# Mutating a nanobody against a response regulatory domain-containing protein

The target is a response regulatory domain-containing protein from Bacteria candidate phyla.

Target sequence: MDILIVDDEAVLAAMVLMMLNGRGYHASVAGDGRRAAEMIKMDPPDLVISDLAMPTMDGLQLLEWLRNHRSLDKVKFMIMTGKQNVLGPLKRHSIEADDSIAKPFTEEQLLAKVIKLIGHPAKKE

Starting nanobody, numbered sequentially along the chain: QVQLVESGGGVVQAGGSLRLSCAASGSNFIIILMAWYRQAPGNVRRLVAAISNGGRPFNYEDSVRGRFTISRDNAENTVSLQMNSLKPEDTAIYYCNVVLLSDRVGPQSVSWGQGTQVTVSS

The predicted pose of the binder on its target:
Amino acid sequence: MDILIVDDEAVLAAMVLMMLNGRGYHASVAGDGRRAAEMIKMDPPDLVISDLAMPTMDGLQLLEWLRNHRSLDKVKFMIMTGKQNVLGPLKRHSIEADDSIAKPFTEEQLLAKVIKLIGHPAKKE
Amino acid sequence: QVQLVESGGGVVQAGGSLRLSCAASGSNFIIILMAWYRQAPGNVRRLVAAISNGGRPFNYEDSVRGRFTISRDNAENTVSLQMNSLKPEDTAIYYCNVVLLSDRVGPQSVSWGQGTQVTVSS
Repeated sequence: MDILIVDDEAVLAAMVLMMLNGRGYHASVAGDGRRAAEMIKMDPPDLVISDLAMPTMDGLQLLEWLRNHRSLDKVKFMIMTGKQNVLGPLKRHSIEADDSIAKPFTEEQLLAKVIKLIGHPAKKE
Repeated sequence: QVQLVESGGGVVQAGGSLRLSCAASGSNFIIILMAWYRQAPGNVRRLVAAISNGGRPFNYEDSVRGRFTISRDNAENTVSLQMNSLKPEDTAIYYCNVVLLSDRVGPQSVSWGQGTQVTVSS
């Protein structure tokens, strides 16, 4: 898979999934950080797009988990948040996300960041 | 497993109307989102419109806003696209897709169906 979306809000996750799949990316969804970690271990994506606030295992815990697995060093991580610019808290834990996107966002805003992080999807004839 | 069957396409003159329908069949699933996509020759498949299980439409592509209306029937697990004031640039293969919620995994899309061809002649 190209992209793993991690969000406990199923409708928002489904909307993001439809936007990405509609543009040719192979995207999947996990409903929480624990499930996301299982999926990443089985099939590492190029990019994880994660909500910050989630029950059980939040987005910062997932990012920390990811960064503690050396075999997963190339996986990009983008935070979805209801607030502008959340990278400040991450510096206190010596953990950095690759980017963030503030909700609400347009399909164009999402795709611009995704292309920046992992490039265009495979060209279709 | 969920299977999708699109129907209602055809050839129509510019300014005409068509109504597309998509039935989702299978067992042991909850559909949380239904959508229509279209793929013109040589282009990627693009989202046209989506509708939640509560029946609220969203995400209309700018070029179809005001002309196309998405609707769904939760009892029949069908989604429809009413296409009015059709233009030649609406010519494409139209596909539906759904996002399922299951007990074991989060939201997931399903395999694409065959689609239904819409051709708008000038």

All structures and effects on binding described here are computed predictions, and none has been tested by experiment.

1. F58Q+S109T is predicted to strengthen binding greatly over the starting design. In CDR3, T109 keeps the serine's hydrogen bond to target N21 and adds packing against target L17, M18 and N21, plausibly helped by its extra methyl group. In CDR2, Q58 meets target V11 as well as M15, where the phenylalanine rested. The whole nanobody also shifts, letting the backbone of its L47 hydrogen-bond to target E107, and the gain cannot be assigned to either mutation alone. This candidate becomes the incumbent.

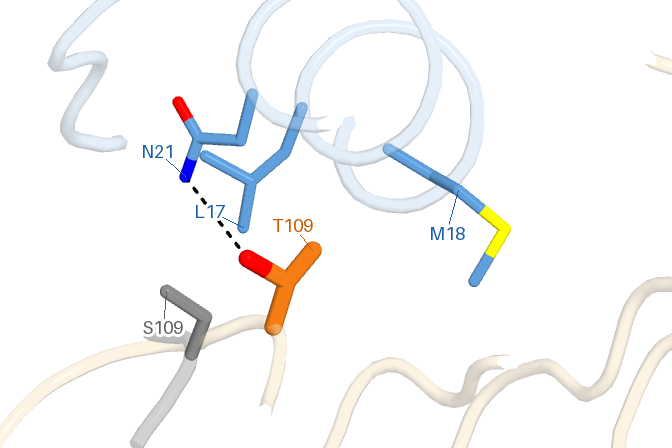
S109T beside target L17, M18 and N21, with the old side chain in gray, the new one in orange and target residues in blue. Here and below, any dashes link polar atoms that lie close in one sampled model; the description keeps to bonds found in a majority of the models.

2. Q108M, in CDR3, strengthens predicted binding. The glutamine only grazes target L17, whereas methionine lies across target A10, A13, A14 and V29. These small nonpolar side chains offer an amide no partner, so a flexible hydrophobic residue probably suits them better. Elsewhere, binder Y37 gains a hydrogen bond to target E107. M108 is carried forward.

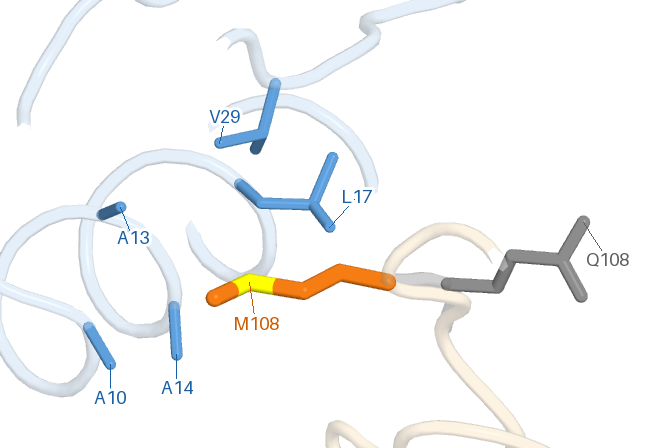
Q108M with target A10, A13, A14, L17 and V29.

3. P107A+M108Q is predicted to weaken binding. Binder A107 reaches target V29, where the proline had no stable contact, but the restored glutamine gives up the alanine-rich patch and again just brushes target L17. Given the previous candidate, losing the methionine is the likely cause. The incumbent stays.

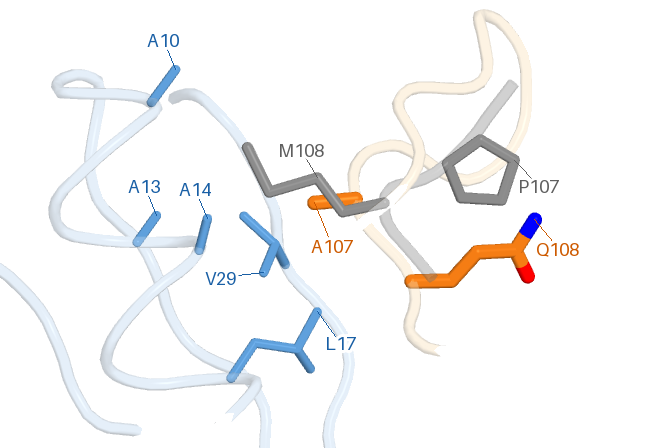
P107A+M108Q with target A10, A13, A14, L17 and V29.

4. S52D, in CDR2, leaves predicted binding about the same. Aspartate sits against target V11 as serine does, and its charge finds no new partner. The incumbent keeps S52.

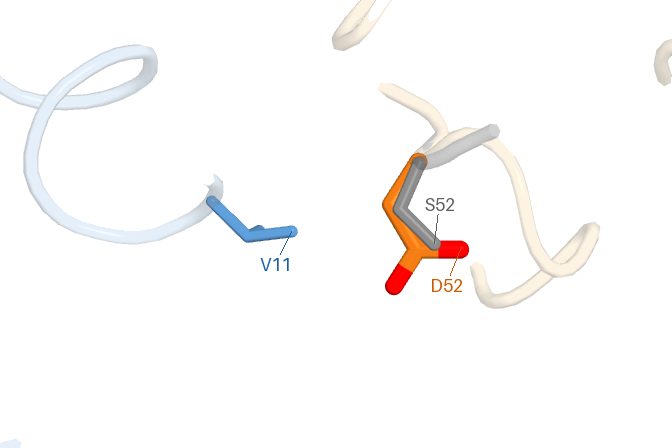
S52D next to target V11.

5. With L33Y+V99Q, binding is expected to weaken sharply. In the incumbent, L33 of CDR1 covers target A14, M15 and M18, and V99 of CDR3 joins it on A14 and M18. The candidate cannot be placed reliably on the target, so its contacts are unknown. A bulky phenol and a polar amide may both fit this hydrophobic helical surface poorly, but their effects cannot be separated. Neither is kept.

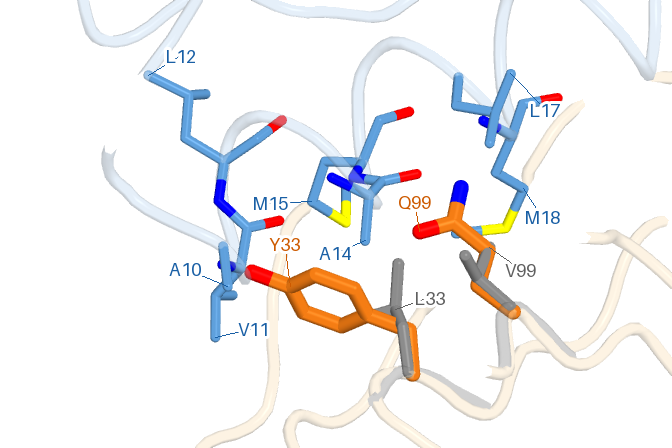
L33Y+V99Q laid onto the incumbent's pose, near target residues including A14, M15 and M18.

6. Q58M makes no appreciable difference to predicted binding. The incumbent's glutamine touches target V11 and M15 only lightly, and methionine settles against both. The fuller contact brings no evident benefit, which suggests that this CDR2 position is fairly permissive. Q58 remains.

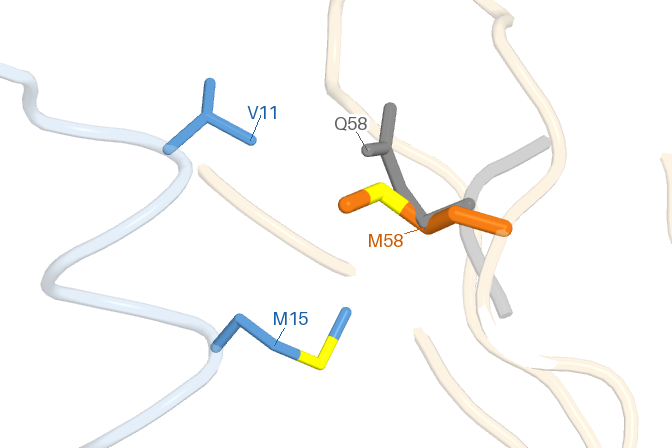
Q58M with target V11 and M15.

7. A50R, in CDR2, is predicted to weaken binding severely. Alanine rests on target M15, while arginine lies against target M18 instead. Binder Y37 and L47 lose their hydrogen bonds to target E107, and binder S52 leaves target V11. Probably there is too little room here for a long, charged side chain, and accommodating it disturbs the neighbors. The mutation is dropped.

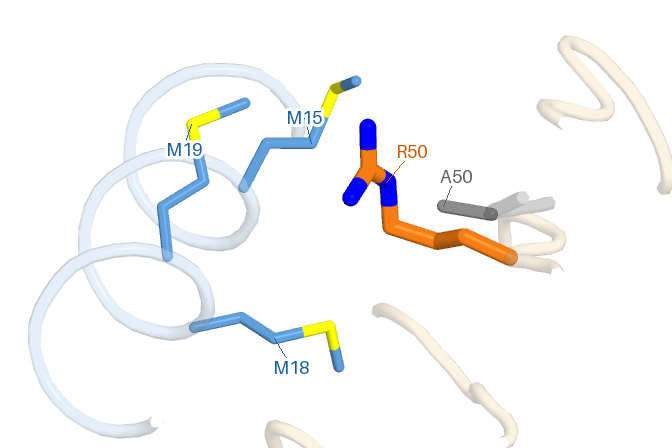
A50R with target M15, M18 and M19.

8. L33R+V110I brings a large loss in predicted binding, and the incumbent stands. No dependable bound arrangement emerges to compare with binder L33 on target A14, M15 and M18, or binder V110 on target L17 and N21. Putting a charge on the nonpolar surface under position 33 seems more disruptive than slightly enlarging a CDR3 valine, though the pair does not prove it.

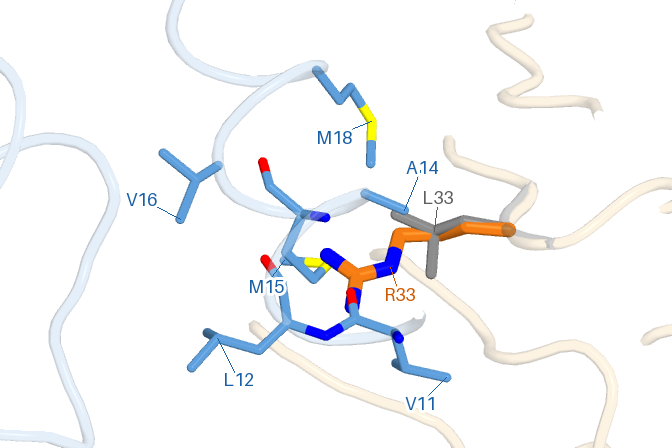
L33R superimposed on the incumbent's pose, near target residues including V11, A14, M15 and M18.

9. S52D+V110M is predicted to weaken binding. D52 still touches target V11, but M110 trades the valine's contact with target L17 for M18, while staying on N21. Binder N97 loses target M18, and the hydrogen bonds to target E107 disappear. Since S52D alone is neutral, V110M is the likelier cause, perhaps because its longer chain intrudes on neighboring packing. Both are set aside.

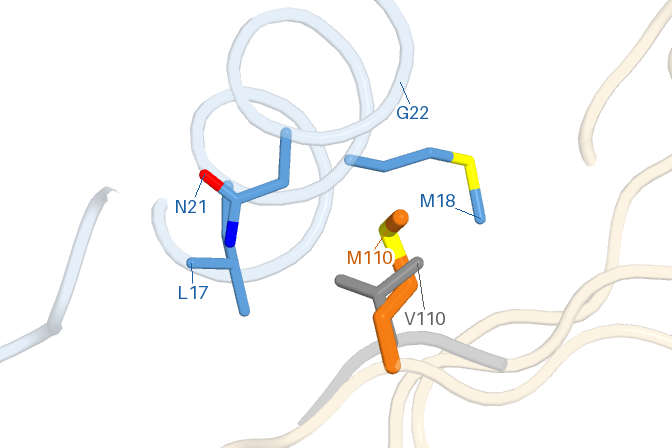
V110M with target L17, M18, N21 and G22.

10. After N59L, in CDR2, modeled binding is essentially unchanged. Leucine contacts target M15 just as asparagine does. Binder L47 picks up target M19 while binder A50 loses target M15, so packing appears to be redistributed without net gain. N59 is retained.

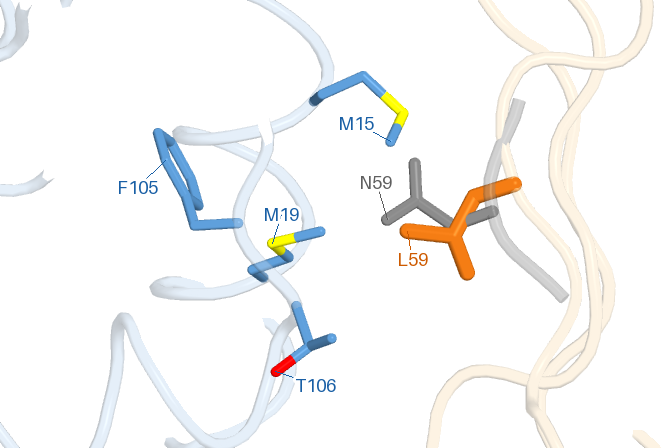
N59L with target M15, M19, F105 and T106.

11. I32L, in CDR1, is predicted to bind about as well as the incumbent. Isoleucine touches target V11 and A14, and leucine keeps only A14. This particular contact with V11 seems dispensable, but the swap offers no advantage and is not adopted.

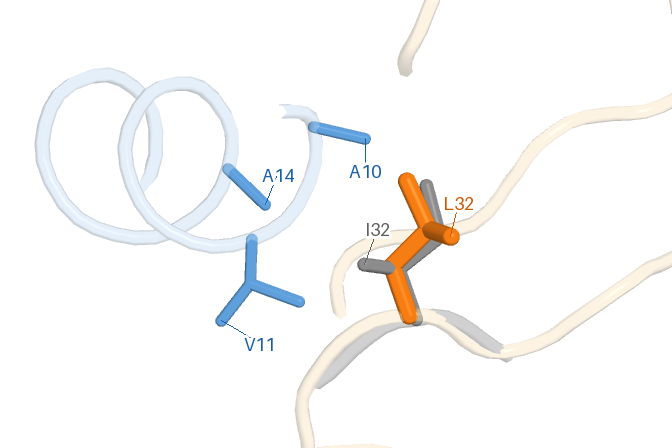
I32L with target A10, V11 and A14.

12. N97K weakens predicted binding drastically. The asparagine, at the base of CDR3, lies against target M18, and with lysine the nanobody has no convincing placement. Target M18 is also surrounded by binder L33, A35 and V99, so a longer, charged side chain would probably be crowded and poorly solvated. The incumbent keeps N97.

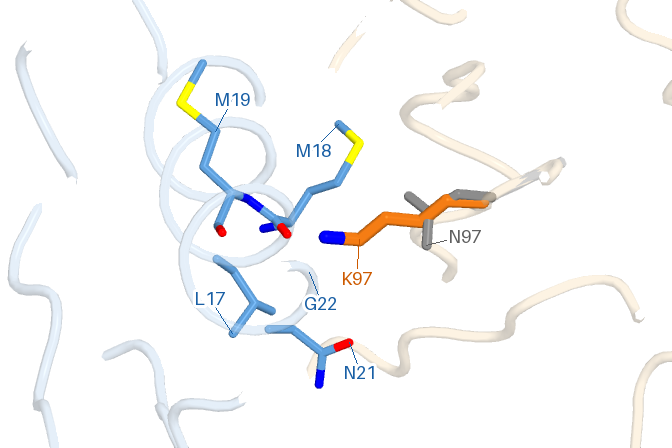
N97K laid onto the incumbent's pose, with target L17, M18, M19, N21 and G22.

13. L33W is expected to weaken binding. Tryptophan keeps the leucine's contacts with target A14, M15 and M18, and adds packing on target V11 and a hydrogen bond to its backbone. However, binder A35, A50 and S52 lose their respective contacts with target M18, M15 and V11, even as others form. The large ring may gain its own contacts at the expense of a close fit around it. It is not carried forward.

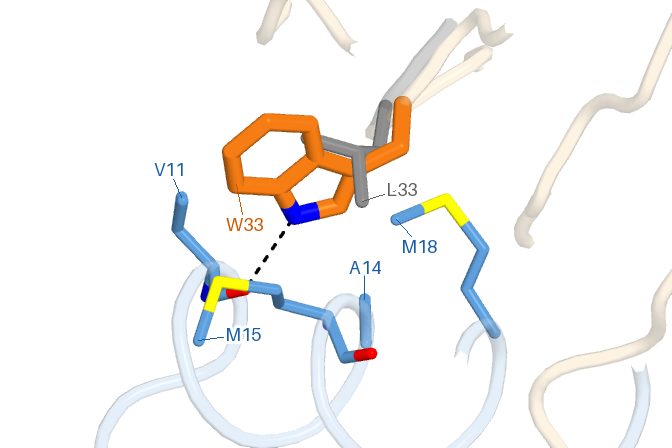
L33W with target V11, A14, M15 and M18.

14. For S52A+V110H, the prediction is much weaker binding. A52 preserves the contact with target V11. H110 hydrogen-bonds to target N21 but gives up the valine's contact with target L17, while binder W112 loses its own hydrogen bond to N21 and binder Y37 loses its bond to target E107. Histidine may be competing with W112, although S52A could also contribute. The incumbent is unchanged.

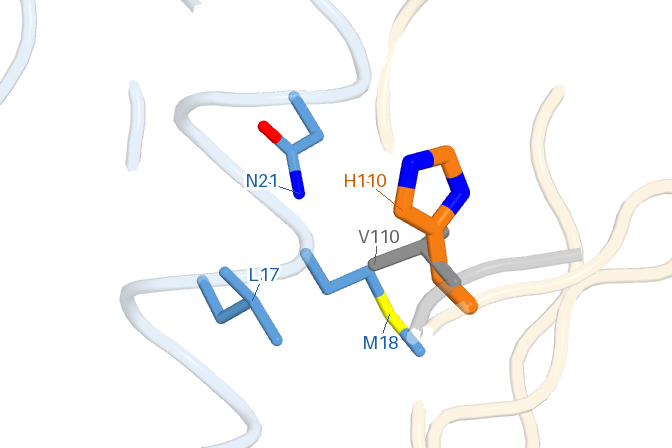
V110H with target L17, M18 and N21.

15. F29D+L33I, both in CDR1, is predicted to strengthen binding. Position 29 makes no lasting target contact before or after, and I33 covers target A14, M15 and M18 as leucine does. The contacts therefore do not explain the gain, and neither mutation can take sole credit. Isoleucine does preserve the size and aliphatic character that tyrosine, arginine and tryptophan abandon. This candidate becomes the incumbent.

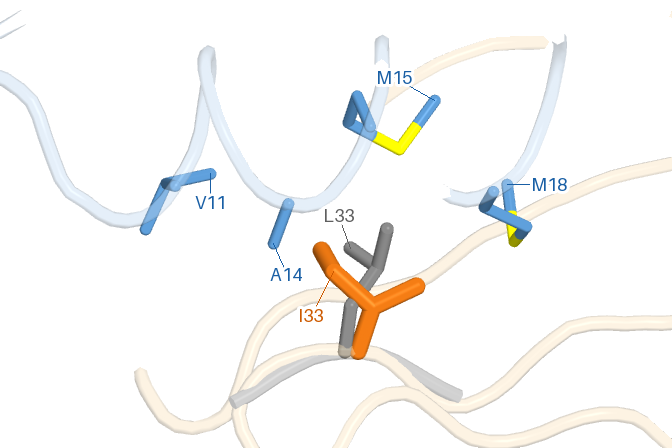
L33I with target V11, A14, M15 and M18.

16. G55K, in CDR2, weakens modeled binding and is discarded. Neither residue has a persistent contact with the target. Binder Y37 gains a hydrogen bond to the backbone of target M18 and stops packing against target E107. The effect looks indirect, perhaps because glycine allows a loop conformation that lysine disfavors.

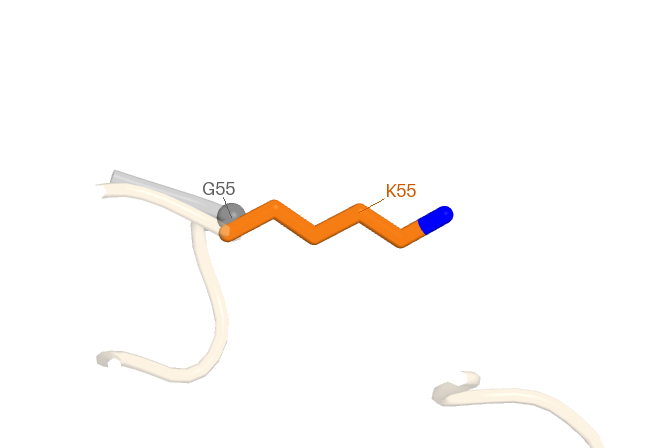
G55K, with no target residue near enough to draw.

17. N53E+P107E has little effect on predicted binding. In CDR2, N53 only skims target V11, and in CDR3, P107 has no steady partner. Neither glutamate engages the target, which may be why the charges are tolerated, though binder Q58 slips off target V11. The pair is not kept.

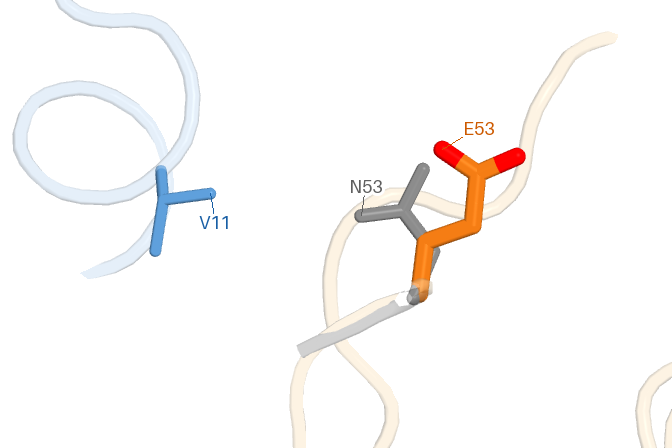
N53E near target V11.

18. I32L, now made beside I33, again leaves predicted binding about level. Leucine keeps target A14 and exchanges target V11 for A10, so either isomer seems to serve on this nonpolar stretch. The incumbent retains I32.

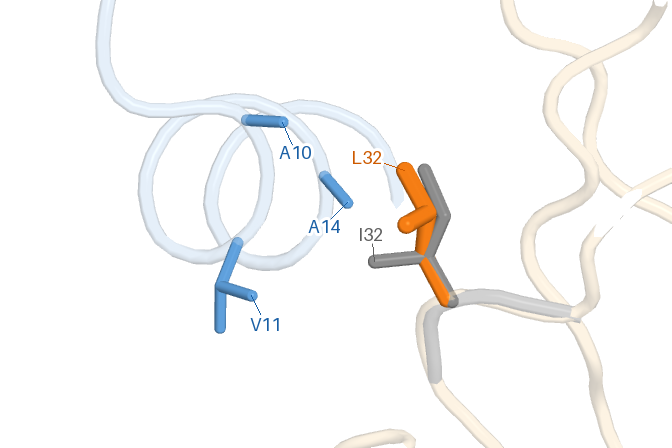
I32L alongside target A10, V11 and A14.

The best design is candidate 15, which carries F29D+L33I+F58Q+Q108M+S109T. Its interface is modeled with confidence, and it is predicted to bind much more strongly than the starting nanobody.

Final sequence: QVQLVESGGGVVQAGGSLRLSCAASGSNDIIIIMAWYRQAPGNVRRLVAAISNGGRPQNYEDSVRGRFTISRDNAENTVSLQMNSLKPEDTAIYYCNVVLLSDRVGPMTVSWGQGTQVTVSS

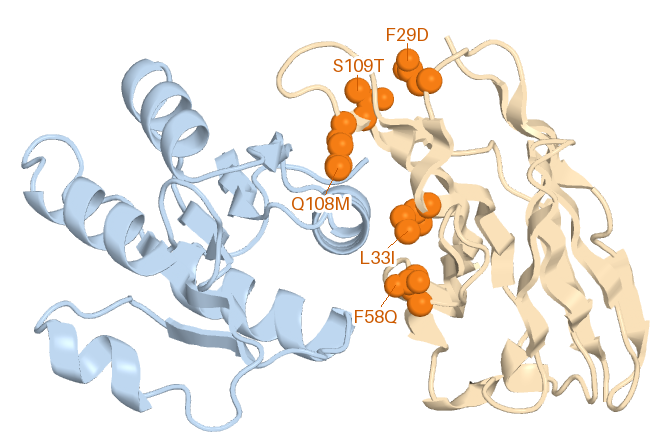
The final complex, with the target in pale blue, the binder in pale orange and side chains that differ from the start as orange spheres.

The predictions favor a binder that closely covers the target's nonpolar helical surface around A14, M15 and M18. That means a medium-sized aliphatic residue at binder position 33, a small one such as alanine at 50, and compact, uncharged neighbors such as N97 and V99. The clearest individual gain comes from methionine at 108, which in the final design spans target A10, A13, A14, L17 and V29. Valine is favored at 110, against target L17 and N21. Q58 with T109, and D29 with I33, are supported only as pairs.

Around this core, the models favor keeping the framework hydrogen bonds from binder Y37 and the L47 backbone to target E107, and from binder W112 to target N21. Binder positions 32, 52, 58 and 59 tolerate the single substitutions tried without benefiting from them. The changes to avoid, by these predictions, are long charged side chains at 50 and 97 and probably at 33, large aromatics at 33, bulkier residues at 110, and lysine in place of G55.